A proline in a loop of bacterial carbamate kinase sits in the middle of the site bound by this modelled nanobody. Around it lie a leucine-rich helix, a helix bearing two neighbouring glutamates, and further loops. The nanobody variants below form a ranked series, each compared with the best design up to that point, called the template. All structures and effects on binding come from computation, and none has been measured.

Target sequence: MKTLVVALGGNALLQRGEALTAENQYRNIASAVPALARLARSYRLAIVHGNGPQVGLLALQNLAWKEVEPYPLDVLVAESQGMIGYMLAQSLSAQPQMPPVTTVLTRIEVSPDDPAFLQPEKFIGPVYQPEEQEALEAAYGWQMKRDGKYLRRVVASPQPRKILDSEAIELLLKEGHVVICSGGGGVPVTEDGQGVKR

Starting nanobody: QVQLVESGGGLVQPGGSLRLSCAASGRGILFYRINWVRQPPGKGLEWVSGINLILGIKTYADSVEGRFTIIRDNDKKMVYLQMTSLKTEDTAVYYCARTDIWDPENYYEGQGTQVTVSS

Predicted starting complex, target first:
Amino acid sequence: MKTLVVALGGNALLQRGEALTAENQYRNIASAVPALARLARSYRLAIVHGNGPQVGLLALQNLAWKEVEPYPLDVLVAESQGMIGYMLAQSLSAQPQMPPVTTVLTRIEVSPDDPAFLQPEKFIGPVYQPEEQEALEAAYGWQMKRDGKYLRRVVASPQPRKILDSEAIELLLKEGHVVICSGGGGVPVTEDGQGVKR
Amino acid sequence: QVQLVESGGGLVQPGGSLRLSCAASGRGILFYRINWVRQPPGKGLEWVSGINLILGIKTYADSVEGRFTIIRDNDKKMVYLQMTSLKTEDTAVYYCARTDIWDPENYYEGQGTQVTVSS
């Protein structure tokens, strides 16, 4: 049986103009699930997905709780993998005759010298008005880029040099699991084992 | 959907003070940026002040900075505009408006409240 990797686009998790709620995400996931279930009958299936809106919301929630410093970006990426991976796994597992569905928290090794750290381009979170830019950059050290008439926060999206959890993913695929992995592109860590916090 | 109702307008002398209130109802208030906009007599809408309800970042038009303060009270689901050192050119209908931070084309404003600054 051949292995197939399916990348879920942003519309599979949240459509344009929707509030980022669990209900909306489950509804969008439910519409993608029948096709994924059909593929799982013919392939060893690995599912990967993005996280821009979700990690951006988690970051905002962390900033709203002013009693402690917000968690760094690598931890928030890991949180988004749990959030999205759980919703996907639950929705797929409800399909008739579905093989076991497993979410794997996935780390990637990246170079600390990756050019993406100098020129971040991954949009996360909601939009902001142009008059908010100066205050947001001063308060939080954000980098922001134009998204149409509005602004969004940008973060680095470095290239994976390897998937640190690939052996576990391969084992689960061989055992007949549908594997949800590499959420948000994976949690970036450097060769020395440090999480990428920016 | 969040609904907005403004109140607190009235007649005030130059140099006086007035507090406008914006009552919000509905779910998901944190998904909105709340703004005060005004329409002076015979003129178009003019943005006055705004607040990001999650982060608390406040912004002001140059013409009102230092005189007006936007205030959030999450417990009461209220946004206020505290106006001081009022001038005759502040005379306008004041609207509380919201834009969805995930879909900024989703815009709504209330019915407005009249502020008149005159001797």
């Amino acid at each position: 049986m051949k292995t197939l990797v399916v990348a879920l686009g942003g519309n599979a998790l949240l459509q344009r103009g929707e509030a980022l709620t669990a209900e909306n995400q489950y509804r969008n996931i439910a519409s993608a699930v029948p096709a994924l279930a059909r593929l799982a009958r013919s392939y060893r299936l690995a599912i990967v997905h993005g996280n821009g809106p979700q990690v951006g919301l988690l970051a905002l929630q962390n900033l709203a709780w002013k009693e402690v410093e917000p968690y760094p970006l690598d931890v928030l990426v890991a949180e988004s993998q749990g959030m999205i991976g759980y919703m996907l796994a639950q929705s797929l597992s409800a399909q008739p005759q579905m093989p076991p569905v497993t979410t794997v928290l996935t780390r990637i090794e990246v170079s600390p010298d990756d050019p993406a750290f100098l020129q971040p381009e991954k949009f996360i979170g909601p939009v902001y008005q142009p008059e908010e830019q100066e205050a947001l950059e001063a308060a939080y050290g954000w980098q922001m880029k134009r998204d149409g008439k509005y602004l969004r926060r940008v973060v680095a999206s470095p290239q994976p040099r390897k998937i640190l959890d690939s052996e576990a993913i391969e084992l689960l695929l061989k055992e007949g699991h549908v594997v949800i992995c590499s959420g948000g592109g994976g949690v970036p860590v450097t060769e020395d084992g440090q999480g990428v916090k920016r | 959907q969040v609904q907005l109702v403004e109140s607190g307008g009235g007649l005030v002398q130059p140099g006086g003070s007035l507090r406008l209130s914006c009552a919000a109802s509905g779910r998901g208030i944190l998904f909105y940026r709340i703004n005060w906009v005004r329409q002076p007599p015979g003129k178009g809408l003019e943005w006055v002040s705004g607040i990001n309800l999650i982060l608390g970042i406040k912004t002001y038009a140059d013409s009102v900075e230092g005189r007006f303060t936007i205030i959030r009270d999450n417990d009461k689901k209220m946004v206020y505009l505290q106006m001081t050192s009022l001038k005759t050119e502040d005379t306008a209908v004041y609207y509380c408006a919201r834009t969805d931070i995930w879909d900024p084309e989703n815009y709504y404003e209330g019915q407005g409240t009249q502020v008149t600054v005159s001797s």

The first mutant is P104R. Binder P104 rests against target V127 and Y150. The change is predicted to impair binding severely, and the nanobody can no longer be placed reliably on the target. A long, charged side chain is probably a poor substitute for a compact ring that both fits this surface and stiffens the binder's loop.

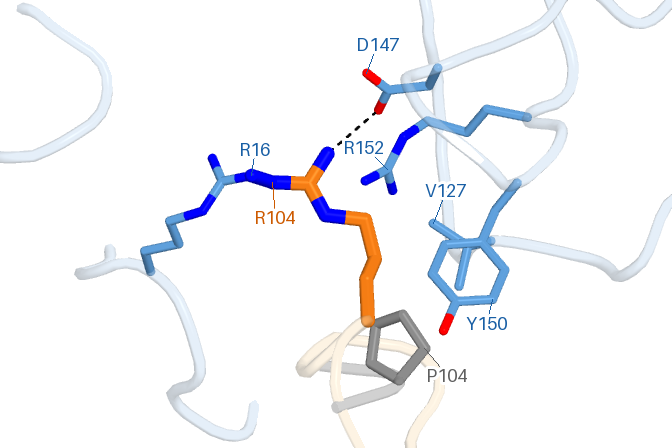
P104R among target R16, V127, D147, Y150 and R152, with the old side chain gray, the new one orange and target residues blue. Only one of the repeated predictions is pictured each time, with dashes for its possible hydrogen bonds; the discussion ignores those that don't recur across predictions.

I57E+I101A alters two isoleucines: I57 touches target L136, while I101 lies on target P126 and forms a main-chain hydrogen bond with V127. The modelled interaction gets much weaker, with no dependable binding orientation. Loss of hydrophobic contact is a plausible cause, though neither change can be singled out.

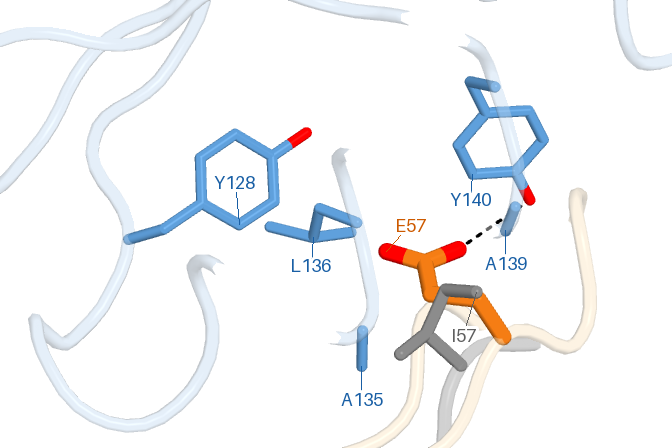
I57E beside target Y128, A135, L136, A139 and Y140.

N52R replaces an asparagine that only grazes target Y128 and E132. It is predicted to improve binding greatly, and this mutant becomes the template. The arginine lies along both residues, forms a salt bridge with E132 and donates a hydrogen bond to the target backbone at V127. Its length and positive charge seem to let it engage partners that asparagine cannot.

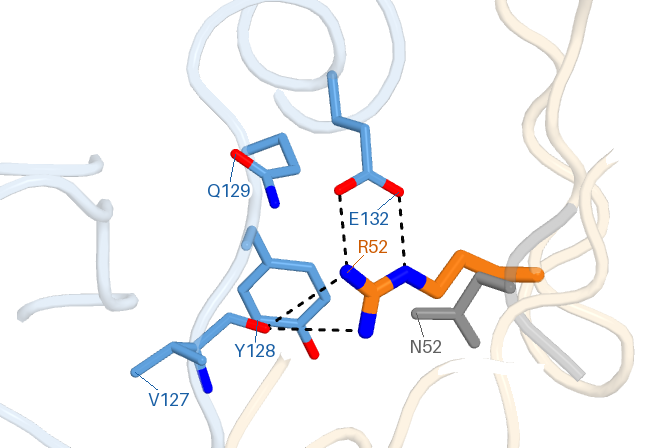
N52R with target V127, Y128, Q129 and E132.

F31L exchanges a phenylalanine that now contacts target Q61. The predicted effect is neutral, and the template is kept. Leucine makes only a glancing contact with target A19, which suggests that the aromatic ring contributes little.

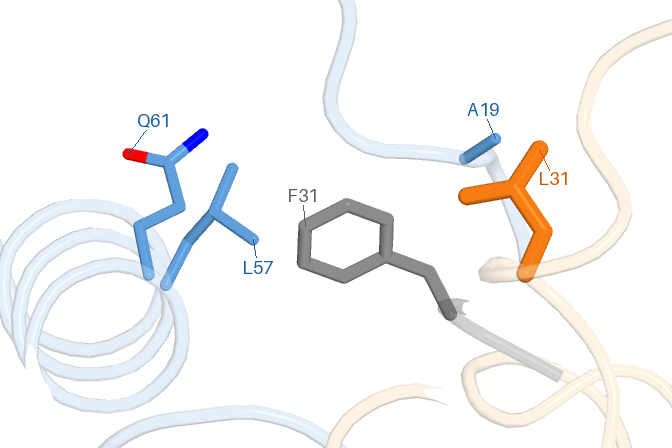
F31L near target A19, L57 and Q61.

R33L acts on the arginine that forms salt bridges with target E131 and E132. This is predicted to be deleterious. Leucine merely brushes target Q129 and E132, and binder F31, L55 and W102 each give up some contact. The cost may come from the lost charge pairing or from setting a hydrophobic group beside acidic residues.

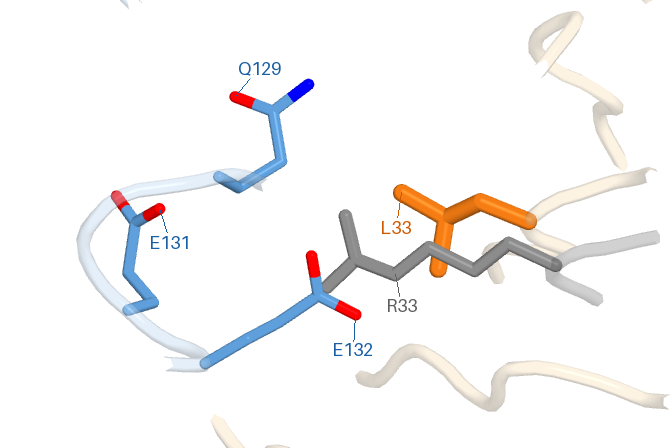
R33L facing target Q129, E131 and E132.

R33T puts threonine in place of the same salt-bridging arginine. The modelled interaction stays about as strong, and the template retains R33. Threonine hardly reaches target E132, so the salt bridges appear dispensable. A small polar residue may suit this acidic patch better than leucine does, and a regained hydrogen bond from binder E105 to target Y150 may also compensate.

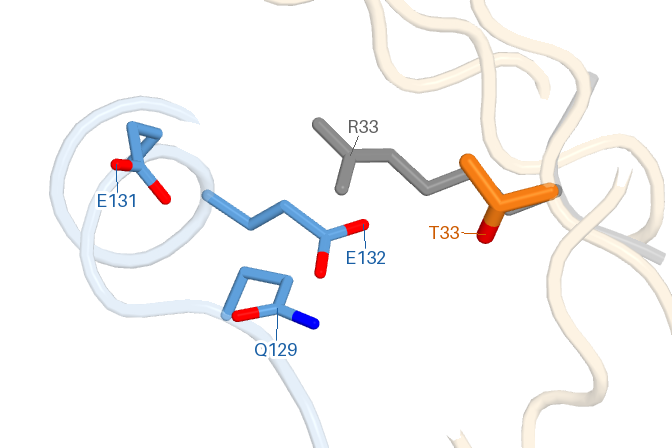
R33T facing target Q129, E131 and E132.

In F31Y+E105Y, the outgoing phenylalanine touches target Q61 and the glutamate forms a salt bridge with target K149. Together the changes are predicted to be neutral, and neither is carried forward. Y31 meets target L57 and hydrogen-bonds to Q61, while Y105 hydrogen-bonds to K149. The new interactions may roughly balance those given up.

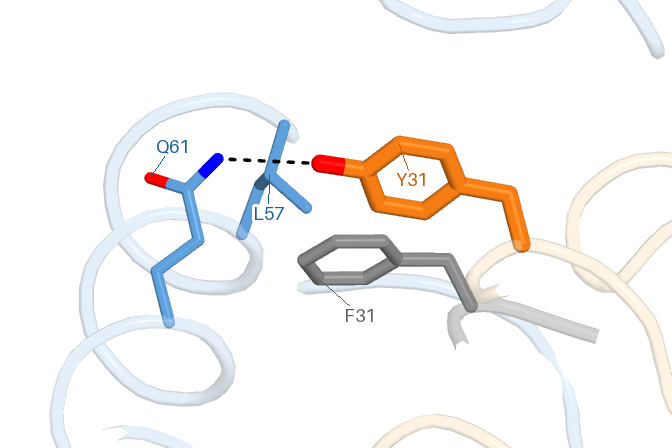
F31Y with target L57 and Q61.

P104F+E105Q replaces the proline on target V127 and Y150 along with the glutamate paired with target K149. The pair is predicted to be strongly deleterious. F104 still touches both of the proline's partners, but Q105 finds no lasting contact. The missing salt bridge, a less constrained loop or both could be responsible.

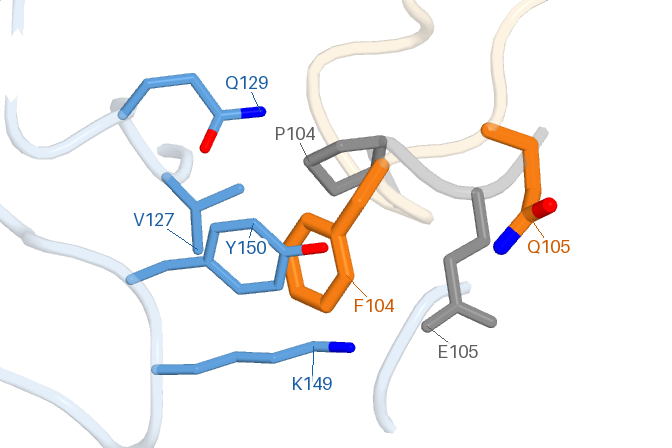
P104F+E105Q beside target V127, Q129, K149 and Y150.

R52I+I57N changes the arginine that engages target V127, Y128 and E132, and the isoleucine lying against E132, A135 and L136 of the target helix. The modelled interaction becomes far weaker. I52 touches target Y128, E132 and L136 but can form neither the salt bridge nor the hydrogen bond to the backbone, and N57 retains only L136. This fits a role for the arginine's polar tip, although the two changes are not separated.

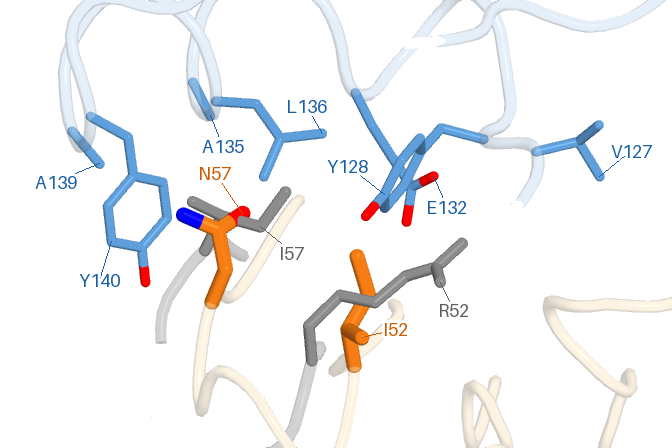
R52I+I57N among target V127, Y128, E132, A135 and L136.

I101G+P104V involves the two binder residues flanking target V127: I101, which also covers target P126, and P104, which also meets target Y150. It is predicted to impair binding heavily. Glycine scarcely reaches P126 and V127, and valine keeps only Y150. The hydrogen bond from binder R52 to V127 and the salt bridge from binder E105 to target K149 also disappear, suggesting a disturbance that spreads beyond the changed positions.

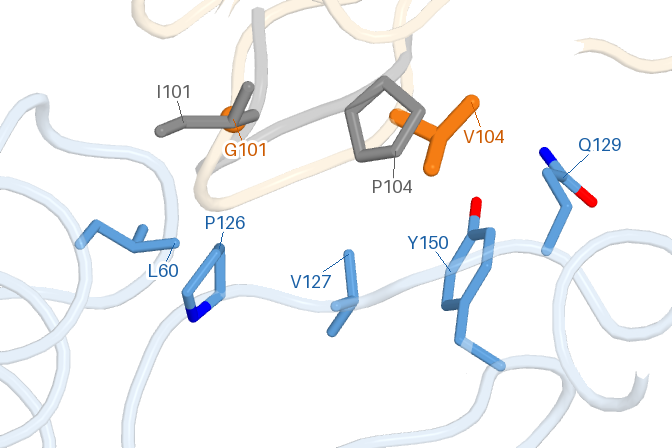
I101G+P104V with target L60, P126, V127, Q129 and Y150.

W102L substitutes a tryptophan that spans target E18, A19, L20, P53, L57, G125 and P126. The modelled interaction gets much weaker. Of these partners leucine keeps only E18, while binder I101 loses its main-chain bond to target V127 and binder D103 leaves target G17. The broad indole probably fills the space between these target segments and helps seat its neighbours.

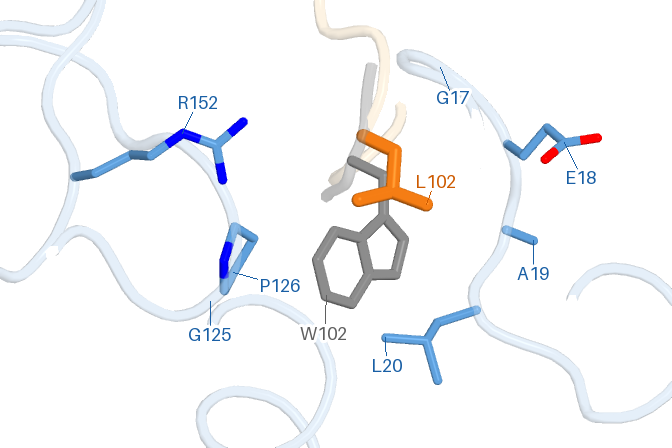
W102L among target G17, E18, A19, L20, G125 and P126.

P104W changes only the proline that sits on target V127 and Y150. A large impairment of binding is predicted. Tryptophan stays on Y150 but trades V127 for target Q129. Every mutant lacking this proline fares badly, so its ring shape or backbone constraint probably matters more than hydrophobic bulk.

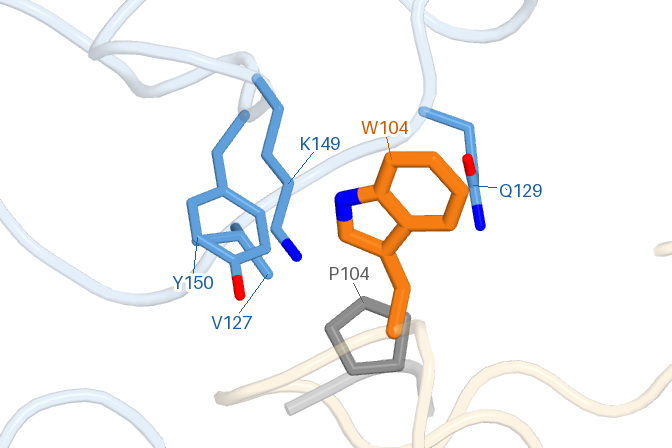
P104W near target V127, Q129, K149 and Y150.

G28N+I29L alters two residues of the binder's first variable loop, neither in stable contact with the target. It is predicted to be beneficial, and both changes enter the template. N28 just skims target T21 and L29 makes no lasting contact, while nearby F31 moves from target Q61 to A19 and L20. Direct contacts do not explain the gain, which might reflect a shift in the loop.

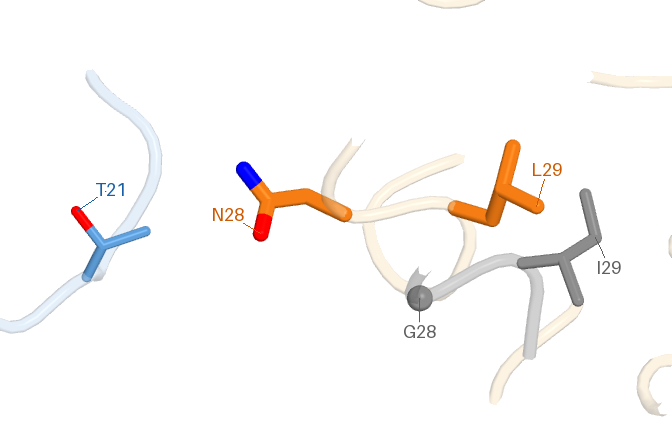
G28N+I29L near target T21.

W102F puts a different aromatic residue in place of the tryptophan, which still reaches from target E18, A19 and L20 across P53 and L57 to G125 and P126. The change is predicted to impair binding. Phenylalanine holds only L20 and P126. The penalty is milder than that of leucine in the earlier template, as might be expected if a flat ring partly stands in for the indole.

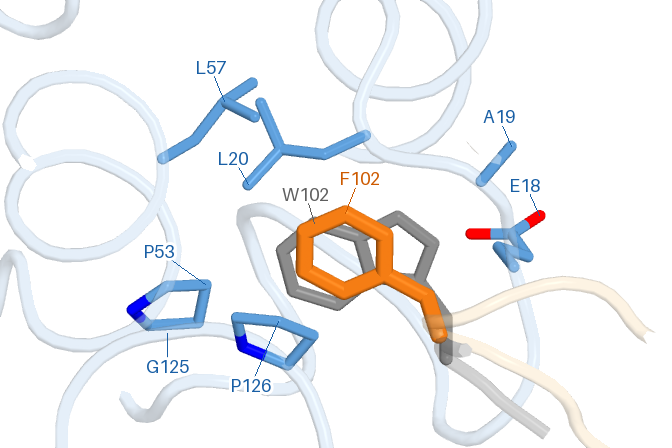
W102F among target E18, A19, L20, P53, L57, G125 and P126.

I57V shortens the isoleucine that now contacts target A135, L136 and Y140. The prediction is neutral, and I57 stays. Valine touches L136 alone, so a modest hydrophobic contact there appears sufficient.

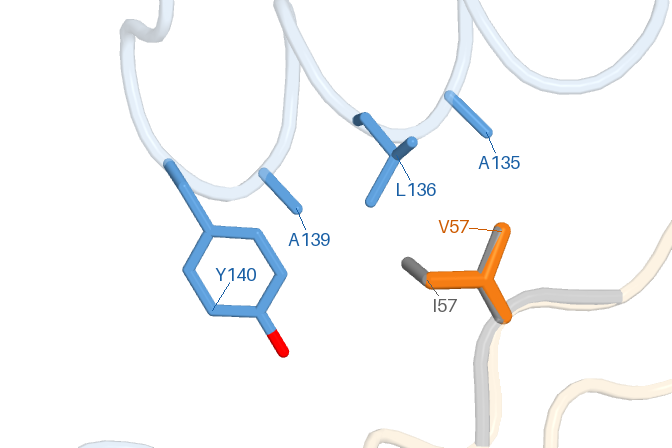
I57V beside target A135, L136, A139 and Y140.

The best design of the series carries G28N+I29L+N52R. Its interface is modelled with confidence, and it is predicted to bind far better than the starting nanobody.

Final sequence: QVQLVESGGGLVQPGGSLRLSCAASGRNLLFYRINWVRQPPGKGLEWVSGIRLILGIKTYADSVEGRFTIIRDNDKKMVYLQMTSLKTEDTAVYYCARTDIWDPENYYEGQGTQVTVSS

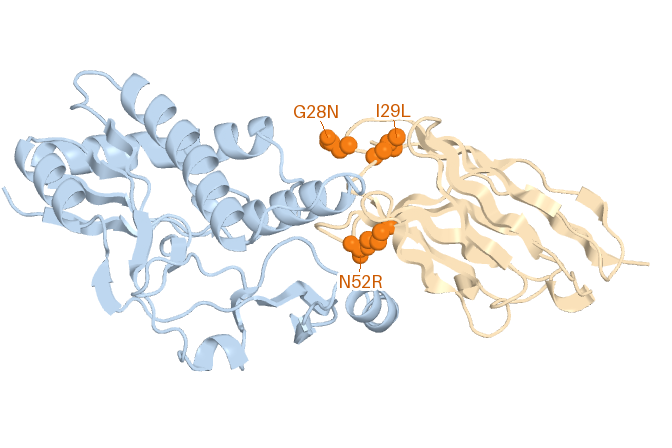
The final complex, with the target pale blue, the binder pale orange and the side chains of G28N+I29L+N52R as orange spheres.

For this target, the predictions favor a binder that grips the loop around target P126 and V127 through both side chains and backbone. That means tryptophan at binder position 102, proline at 104, and arginine at 52 to reach target E132 and the V127 backbone. Isoleucine at 101 also looks worth keeping, although it is changed only in combination. Binder position 57 accepts isoleucine or valine against target L136, and N28 with L29 is favored as a pair. There is more freedom at 31, where phenylalanine and leucine do about equally well, and at 33, which takes arginine or threonine. The predictions argue against smaller side chains at 102, any of the tested replacements for P104, leucine at 33 beside the target's glutamates, and combinations that remove R52 or shrink I101.